Substitutions in a lysozyme minibinder

The surface of lysozyme covered by this binder is a patchwork of helices and loops, with charged side chains, aromatic rings and exposed backbone. The binder is a 64-residue miniprotein. All structures and binding outcomes here come from computation, not from experiment.

Target: MKKIIEFQKENGLVADGVIGKNTMKAFDVILGIRGVQLANFLGQLHVESGGFKYDTESLNYSATALPKIFGYYKSRPLEALVDGRTWLHKANQETIANKVYWDKYRSTGYQLGNKYKDDGWKYIGRGAIQLTGYSNYLAFSKSVNDSMIVITPEIVATKYYWTAAKWFFDKNRLWGLSNSRTVSSITQLTKRINGGSHGLSERIYWTNHYAKILGV

Starting binder: MDDDLTPAERFFDQVSDRAVRRALASEDGDDPFEAMLDELGFDPAERREAEEGVDRWLARDHPR

Each candidate adds substitutions to the incumbent, the best design so far, and is compared with it. Substitutions always refer to the binder.

1. What do R18L and D55N do to the starting design? Prediction: They are expected to reduce affinity sharply. Binder R18, in helix 2, lies against target Q130 and forms a salt bridge with target E48, while D55, in helix 4, pairs with target K68. Neutral replacements can make neither bridge, and the candidate cannot be placed reliably on the target. Either change could be responsible.

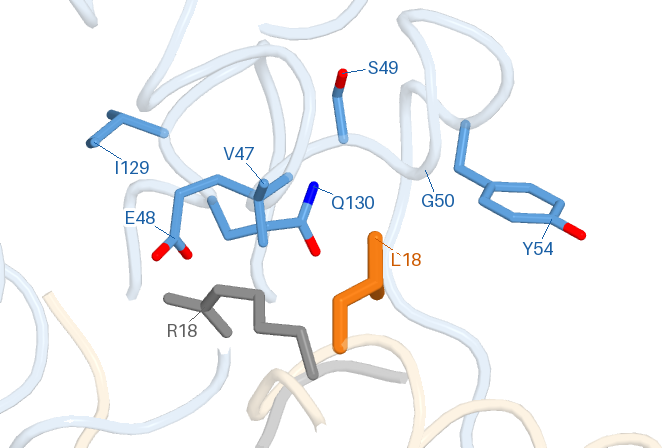
R18L near target E48 and Q130, with the old side chain gray, the new one orange and target residues blue. Here and below, any dashes link polar atoms that lie close in one sampled model; the text goes by what most predictions agree on, which may be fewer bonds.

2. How does the binder fare with R21F and A25N? Prediction: A large loss of affinity is expected. Both sit in helix 2, where R21 only grazes the target and A25 nestles against target S58, N60 and Y61. Asparagine may be too big for that space, but no dependable pose emerges to show it.

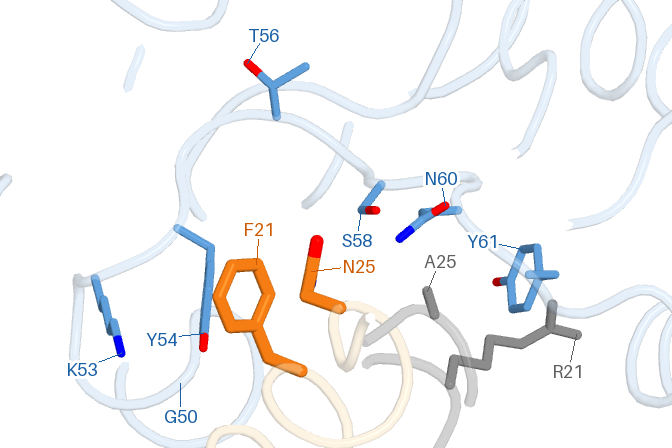
R21F and A25N overlaid on the incumbent's pose, near target S58, N60 and Y61.

3. What follows from S16L with R22N? Prediction: Expected affinity falls steeply. Binder S16, in a loop, makes little contact. R22, in helix 2, hydrogen-bonds to the backbone of target E48 and rests on target S49 and Y54. The shorter asparagine probably cannot span that distance, though the new binding geometry is unresolved.

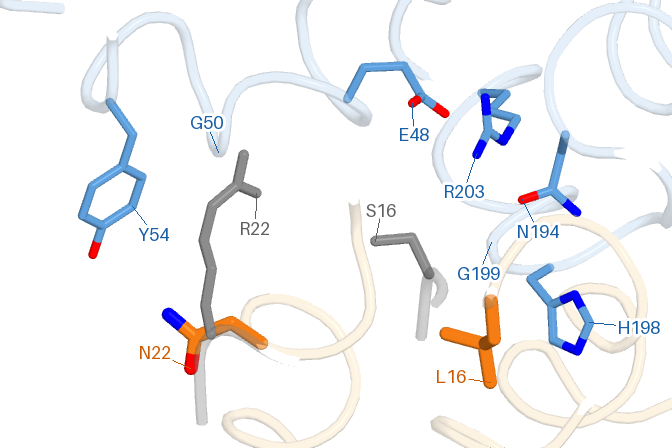
S16L and R22N overlaid on the incumbent's pose, near target E48, Y54 and H198.

4. What is the effect of R18K and S26Q? Prediction: This pair is expected to reduce affinity greatly, leaving no convincing complex. Lysine keeps the positive charge facing target E48 but lacks arginine's flat, multiply hydrogen-bonding tip, which may matter. Loop residue S26 bonds to target R85 through its backbone, so that contact suggests no obvious problem for glutamine.

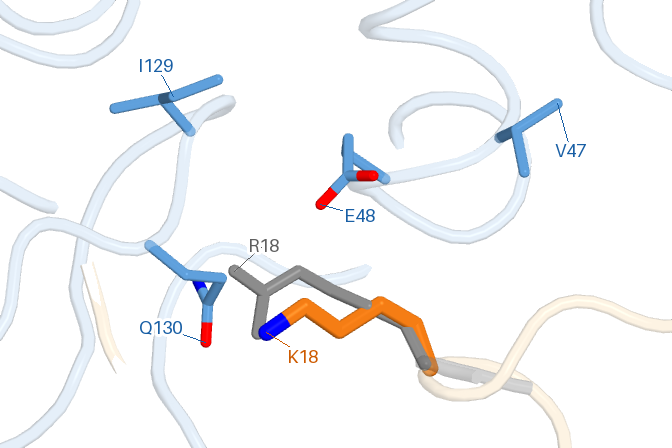
R18K near target E48 and Q130.

5. And R18N together with R22K? Prediction: Affinity is expected to drop. Both binder arginines that meet target E48 are replaced, and the pose becomes uncertain. Asparagine cannot form a salt bridge, and lysine may be an imperfect stand-in for the backbone hydrogen bond.

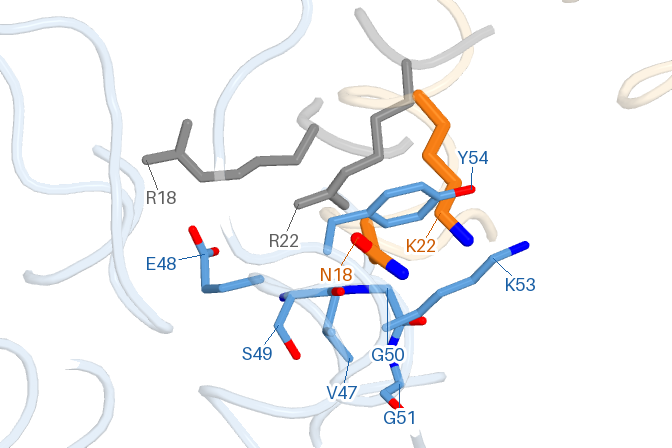
R18N and R22K overlaid on the incumbent's pose, near target E48, S49 and Y54.

6. How do R18Y and D30Y compare? Prediction: Much weaker binding is expected, with no trustworthy placement. Binder D30 is a loop residue without lasting target contact, so suspicion falls on position 18, where tyrosine offers bulk but no charge for target E48. An indirect effect of D30Y remains possible.

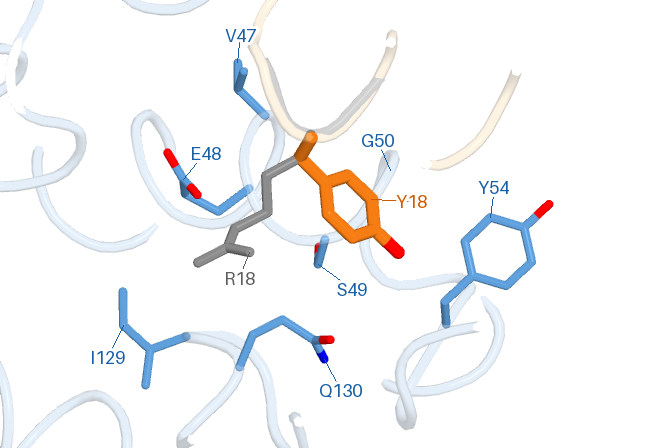
R18Y near target E48, Y54 and Q130.

7. What happens with D13Q and D61L? Prediction: The substitutions are expected to reduce affinity. Binder D13, in helix 1, pairs its backbone with target L200 and S201 and also hydrogen-bonds to S201. D61, in a loop, just brushes target Y110. Glutamine could in principle keep the backbone bonds, so the old contacts do not explain why the candidate lacks a reliable pose.

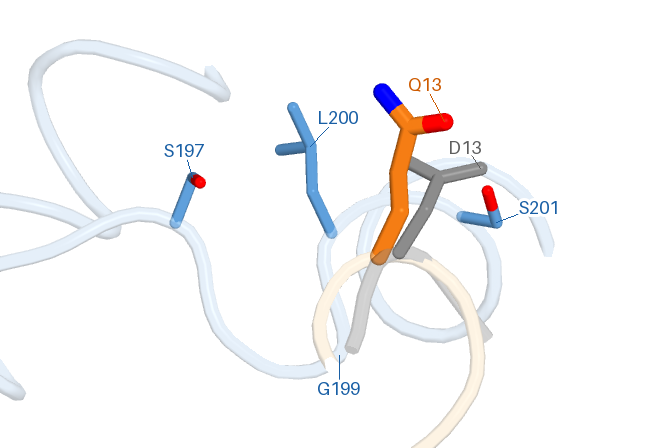
D13Q near target L200 and S201.

8. Where do R22E and L24V lead? Prediction: Expected affinity is far lower, and the complex is poorly defined. Glutamate brings negative charge to where arginine donated a hydrogen bond to the backbone of target E48. Valine shortens the helix 2 side chain that lies on target Y61 and I69, and suits helices less well. Both could hurt.

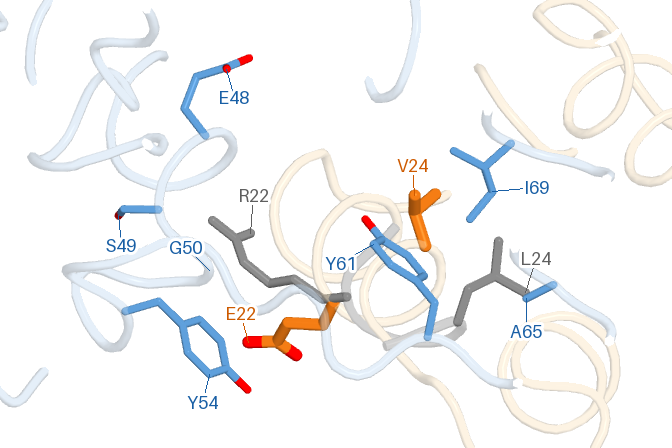
R22E and L24V overlaid on the incumbent's pose, near target E48, Y61 and I69.

9. What comes of Q14E, V15I and E27P? Prediction: A major reduction in affinity is expected. Binder Q14, in helix 1, skims target G199 and E202. In the loops, V15 pairs its backbone with target G199, and E27 hydrogen-bonds to target N60. Charge repulsion near E202 or a proline-constrained loop might be the cause, but the pose is too uncertain to tell.

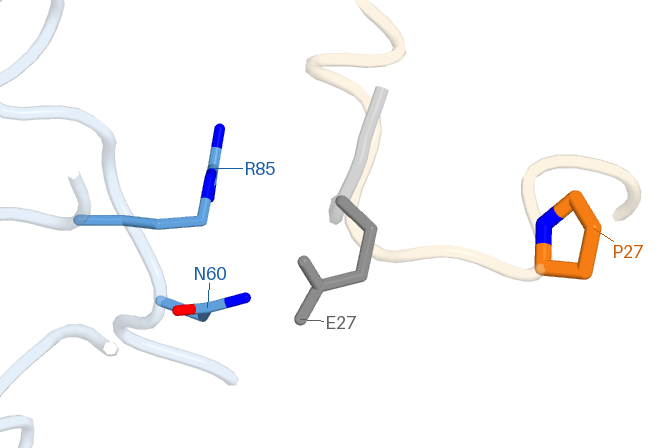
E27P overlaid on the incumbent's pose, near target N60 and R85.

10. What about D13F, D55S and P63V? Prediction: Together they are expected to enhance affinity. Binder F13 keeps the backbone bonds to target L200 and S201 and adds packing against both. S55 still touches target K68, whose salt bridge passes to binder E51. Loop position 63 shifts from target Y110 to L112 and T132. Elsewhere, binder A25 replaces E27 in bonding to target N60. Added nonpolar contact plausibly helps, though no single substitution can be credited. This candidate becomes the incumbent.

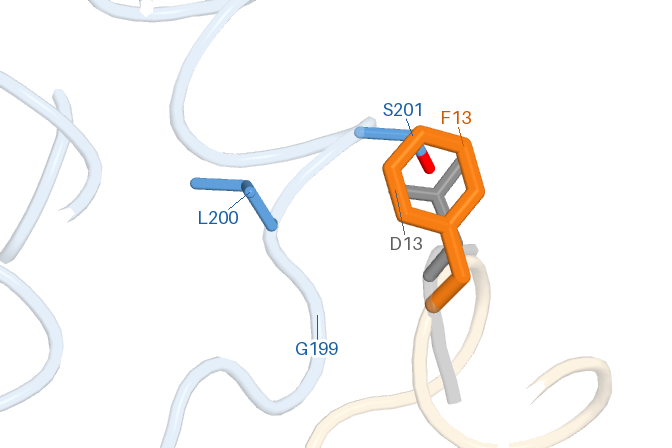
D13F near target G199, L200 and S201.

11. How do F12L and Q14H affect the incumbent? Prediction: Affinity is expected to stay about the same. In helix 1, leucine, like phenylalanine, rests on target H198 and pairs its backbone with target G199. Binder H14 adds a hydrogen bond to target S201 without a net benefit. Neither substitution is kept.

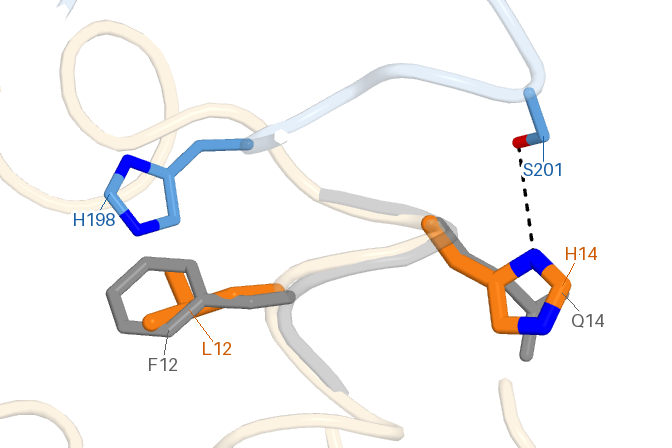
F12L and Q14H near target H198 and S201.

12. What results from D61V and R64M? Prediction: They are expected to reduce affinity heavily, and no credible pose remains. In the incumbent, binder D61 forms a salt bridge with target R106. Terminal R64 forms one with target E48, lies against target F168, I193 and N194, and hydrogen-bonds to the I193 backbone. Methionine is long but lacks arginine's charge and side-chain donors, a likely cost, although valine may contribute.

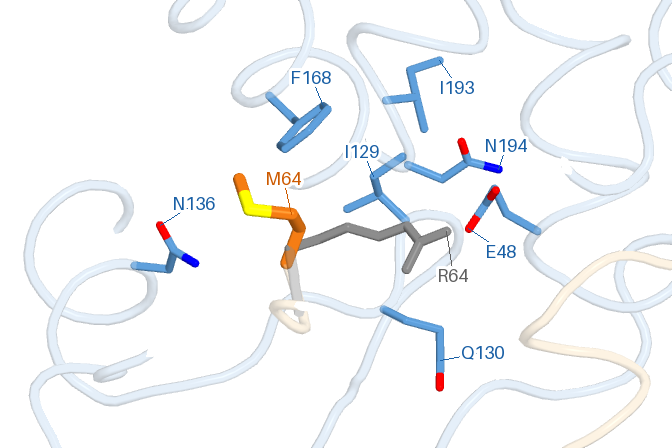
R64M near target E48, F168, I193 and N194.

13. How does the combination Q14E, E51K and R60Y fare? Prediction: Expected affinity declines steeply, with the binding mode left unclear. Binder Q14 and R60 make only glancing contacts. E51K, in helix 4, turns the salt-bridge partner of target K68 into a like charge, and Q14E again puts an acid near target E202. Either repulsion could explain the result.

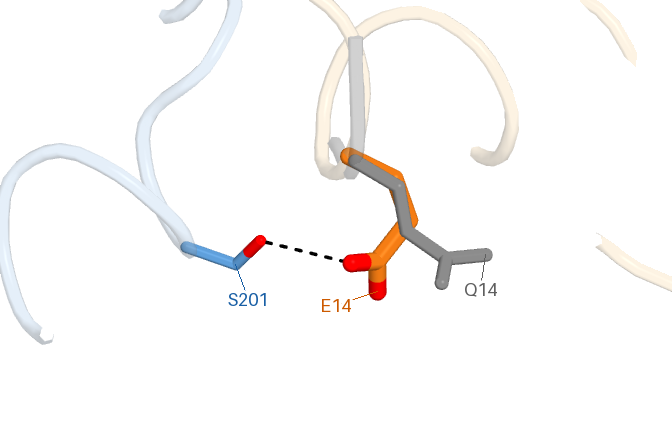
Q14E near target S201.

14. What do A59R and H62Y bring? Prediction: An enhancement of affinity is expected. In helix 4, alanine touched target I69, whereas arginine extends along target K68, I69, F70 and K74 and hydrogen-bonds to the K68 backbone, despite the like charge of K74. At loop position 62, tyrosine turns faint contact with target Y110, N194 and G195 into packing. Both larger side chains appear to fill available space, and both are carried forward.

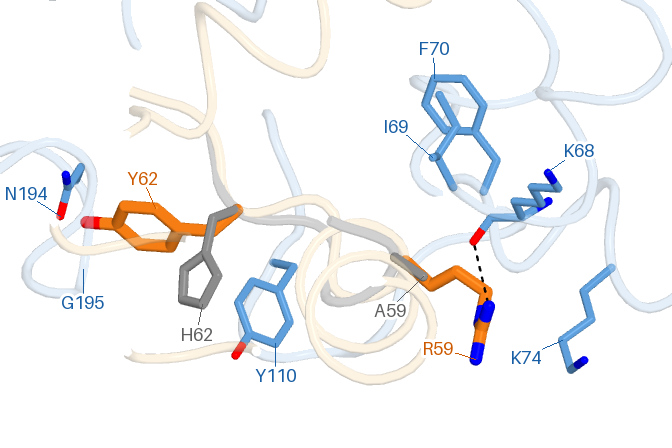
A59R and H62Y near target K68, F70, K74, Y110 and N194.

15. What is the outcome of L24F with R59S? Prediction: This candidate is expected to reduce affinity. Binder F24 adds target A65 and K68 to its neighbours. S59 still touches target F70 and K74 but loses the K68 backbone bond and the packing on K68 and I69. New hydrogen bonds from binder S55 to target K68 and K74 do not compensate. Arginine's reach may be missed, or phenylalanine may fit poorly. The incumbent stays.

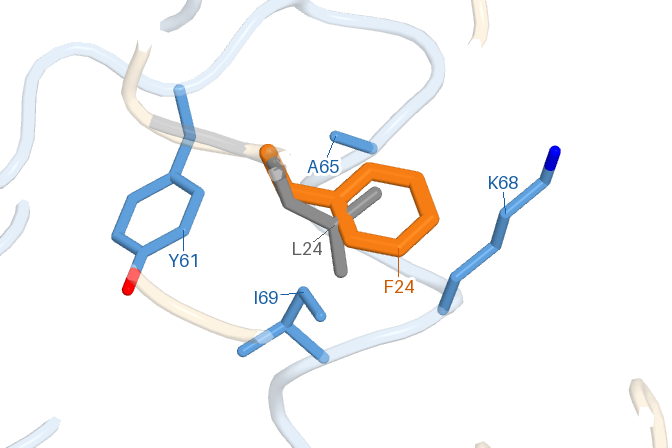
L24F near target Y61, A65, K68 and I69.

16. What changes with F12W and D61G? Prediction: The pair is expected to enhance affinity. Binder W12 keeps the contacts with target H198 and G199 while offering a broader ring. G61 gives up side-chain packing and the salt bridge with target R106 but retains its backbone bond there. Binder R21 gains a salt bridge with target E57, and binder V15 and R18 gain bonds to the target backbone. Glycine's flexibility may let the binder settle, though the two effects are not separated. Both substitutions are kept.

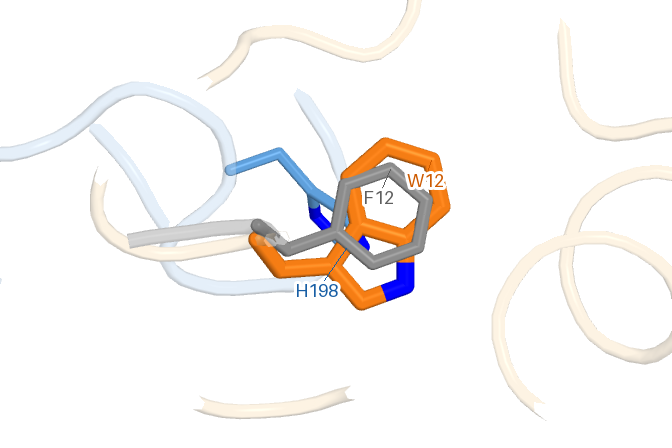
F12W near target H198.

The best design is candidate 16, carrying F12W, D13F, D55S, A59R, D61G, H62Y and P63V. Its modelled interface is well defined, and its predicted affinity is far above that of the start.

Final binder: MDDDLTPAERFWFQVSDRAVRRALASEDGDDPFEAMLDELGFDPAERREAEEGVSRWLRRGYVR

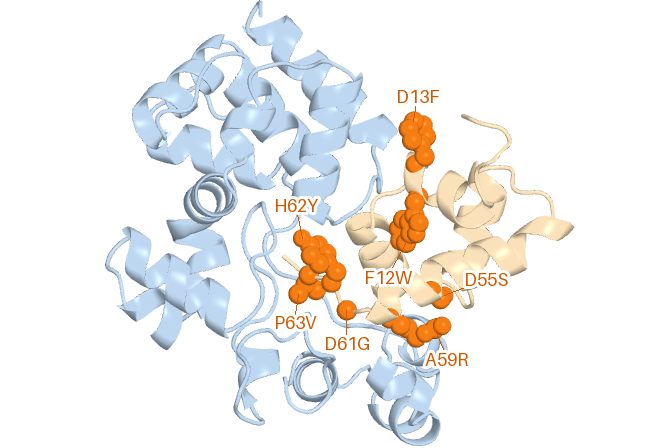
The final complex, with the target pale blue, the binder pale orange and side chains that differ from the start as orange spheres.

What does this target want from a binder? The predictions favor arginines at binder positions 18, 22 and 64, gathered around target E48, and backbone pairing from positions 12, 13 and 15 to target G199 through S201. They favor hydrophobic side chains at 12 and 13, leucine at 24 against target Y61 and I69, and a small residue at 25. Near target K68, they favor an acid at 51 and a long hydrogen-bond donor at 59. In the tail, glycine, tyrosine and valine suit positions 61 to 63. The original salt bridges at 55 and 61 appear dispensable.

The predictions argue against replacing the arginines around target E48, even with lysine, and against positive charge at binder position 51, an acid at 14, or leucine or valine at 61. Every candidate changes several residues at once, so each single-position preference remains an inference.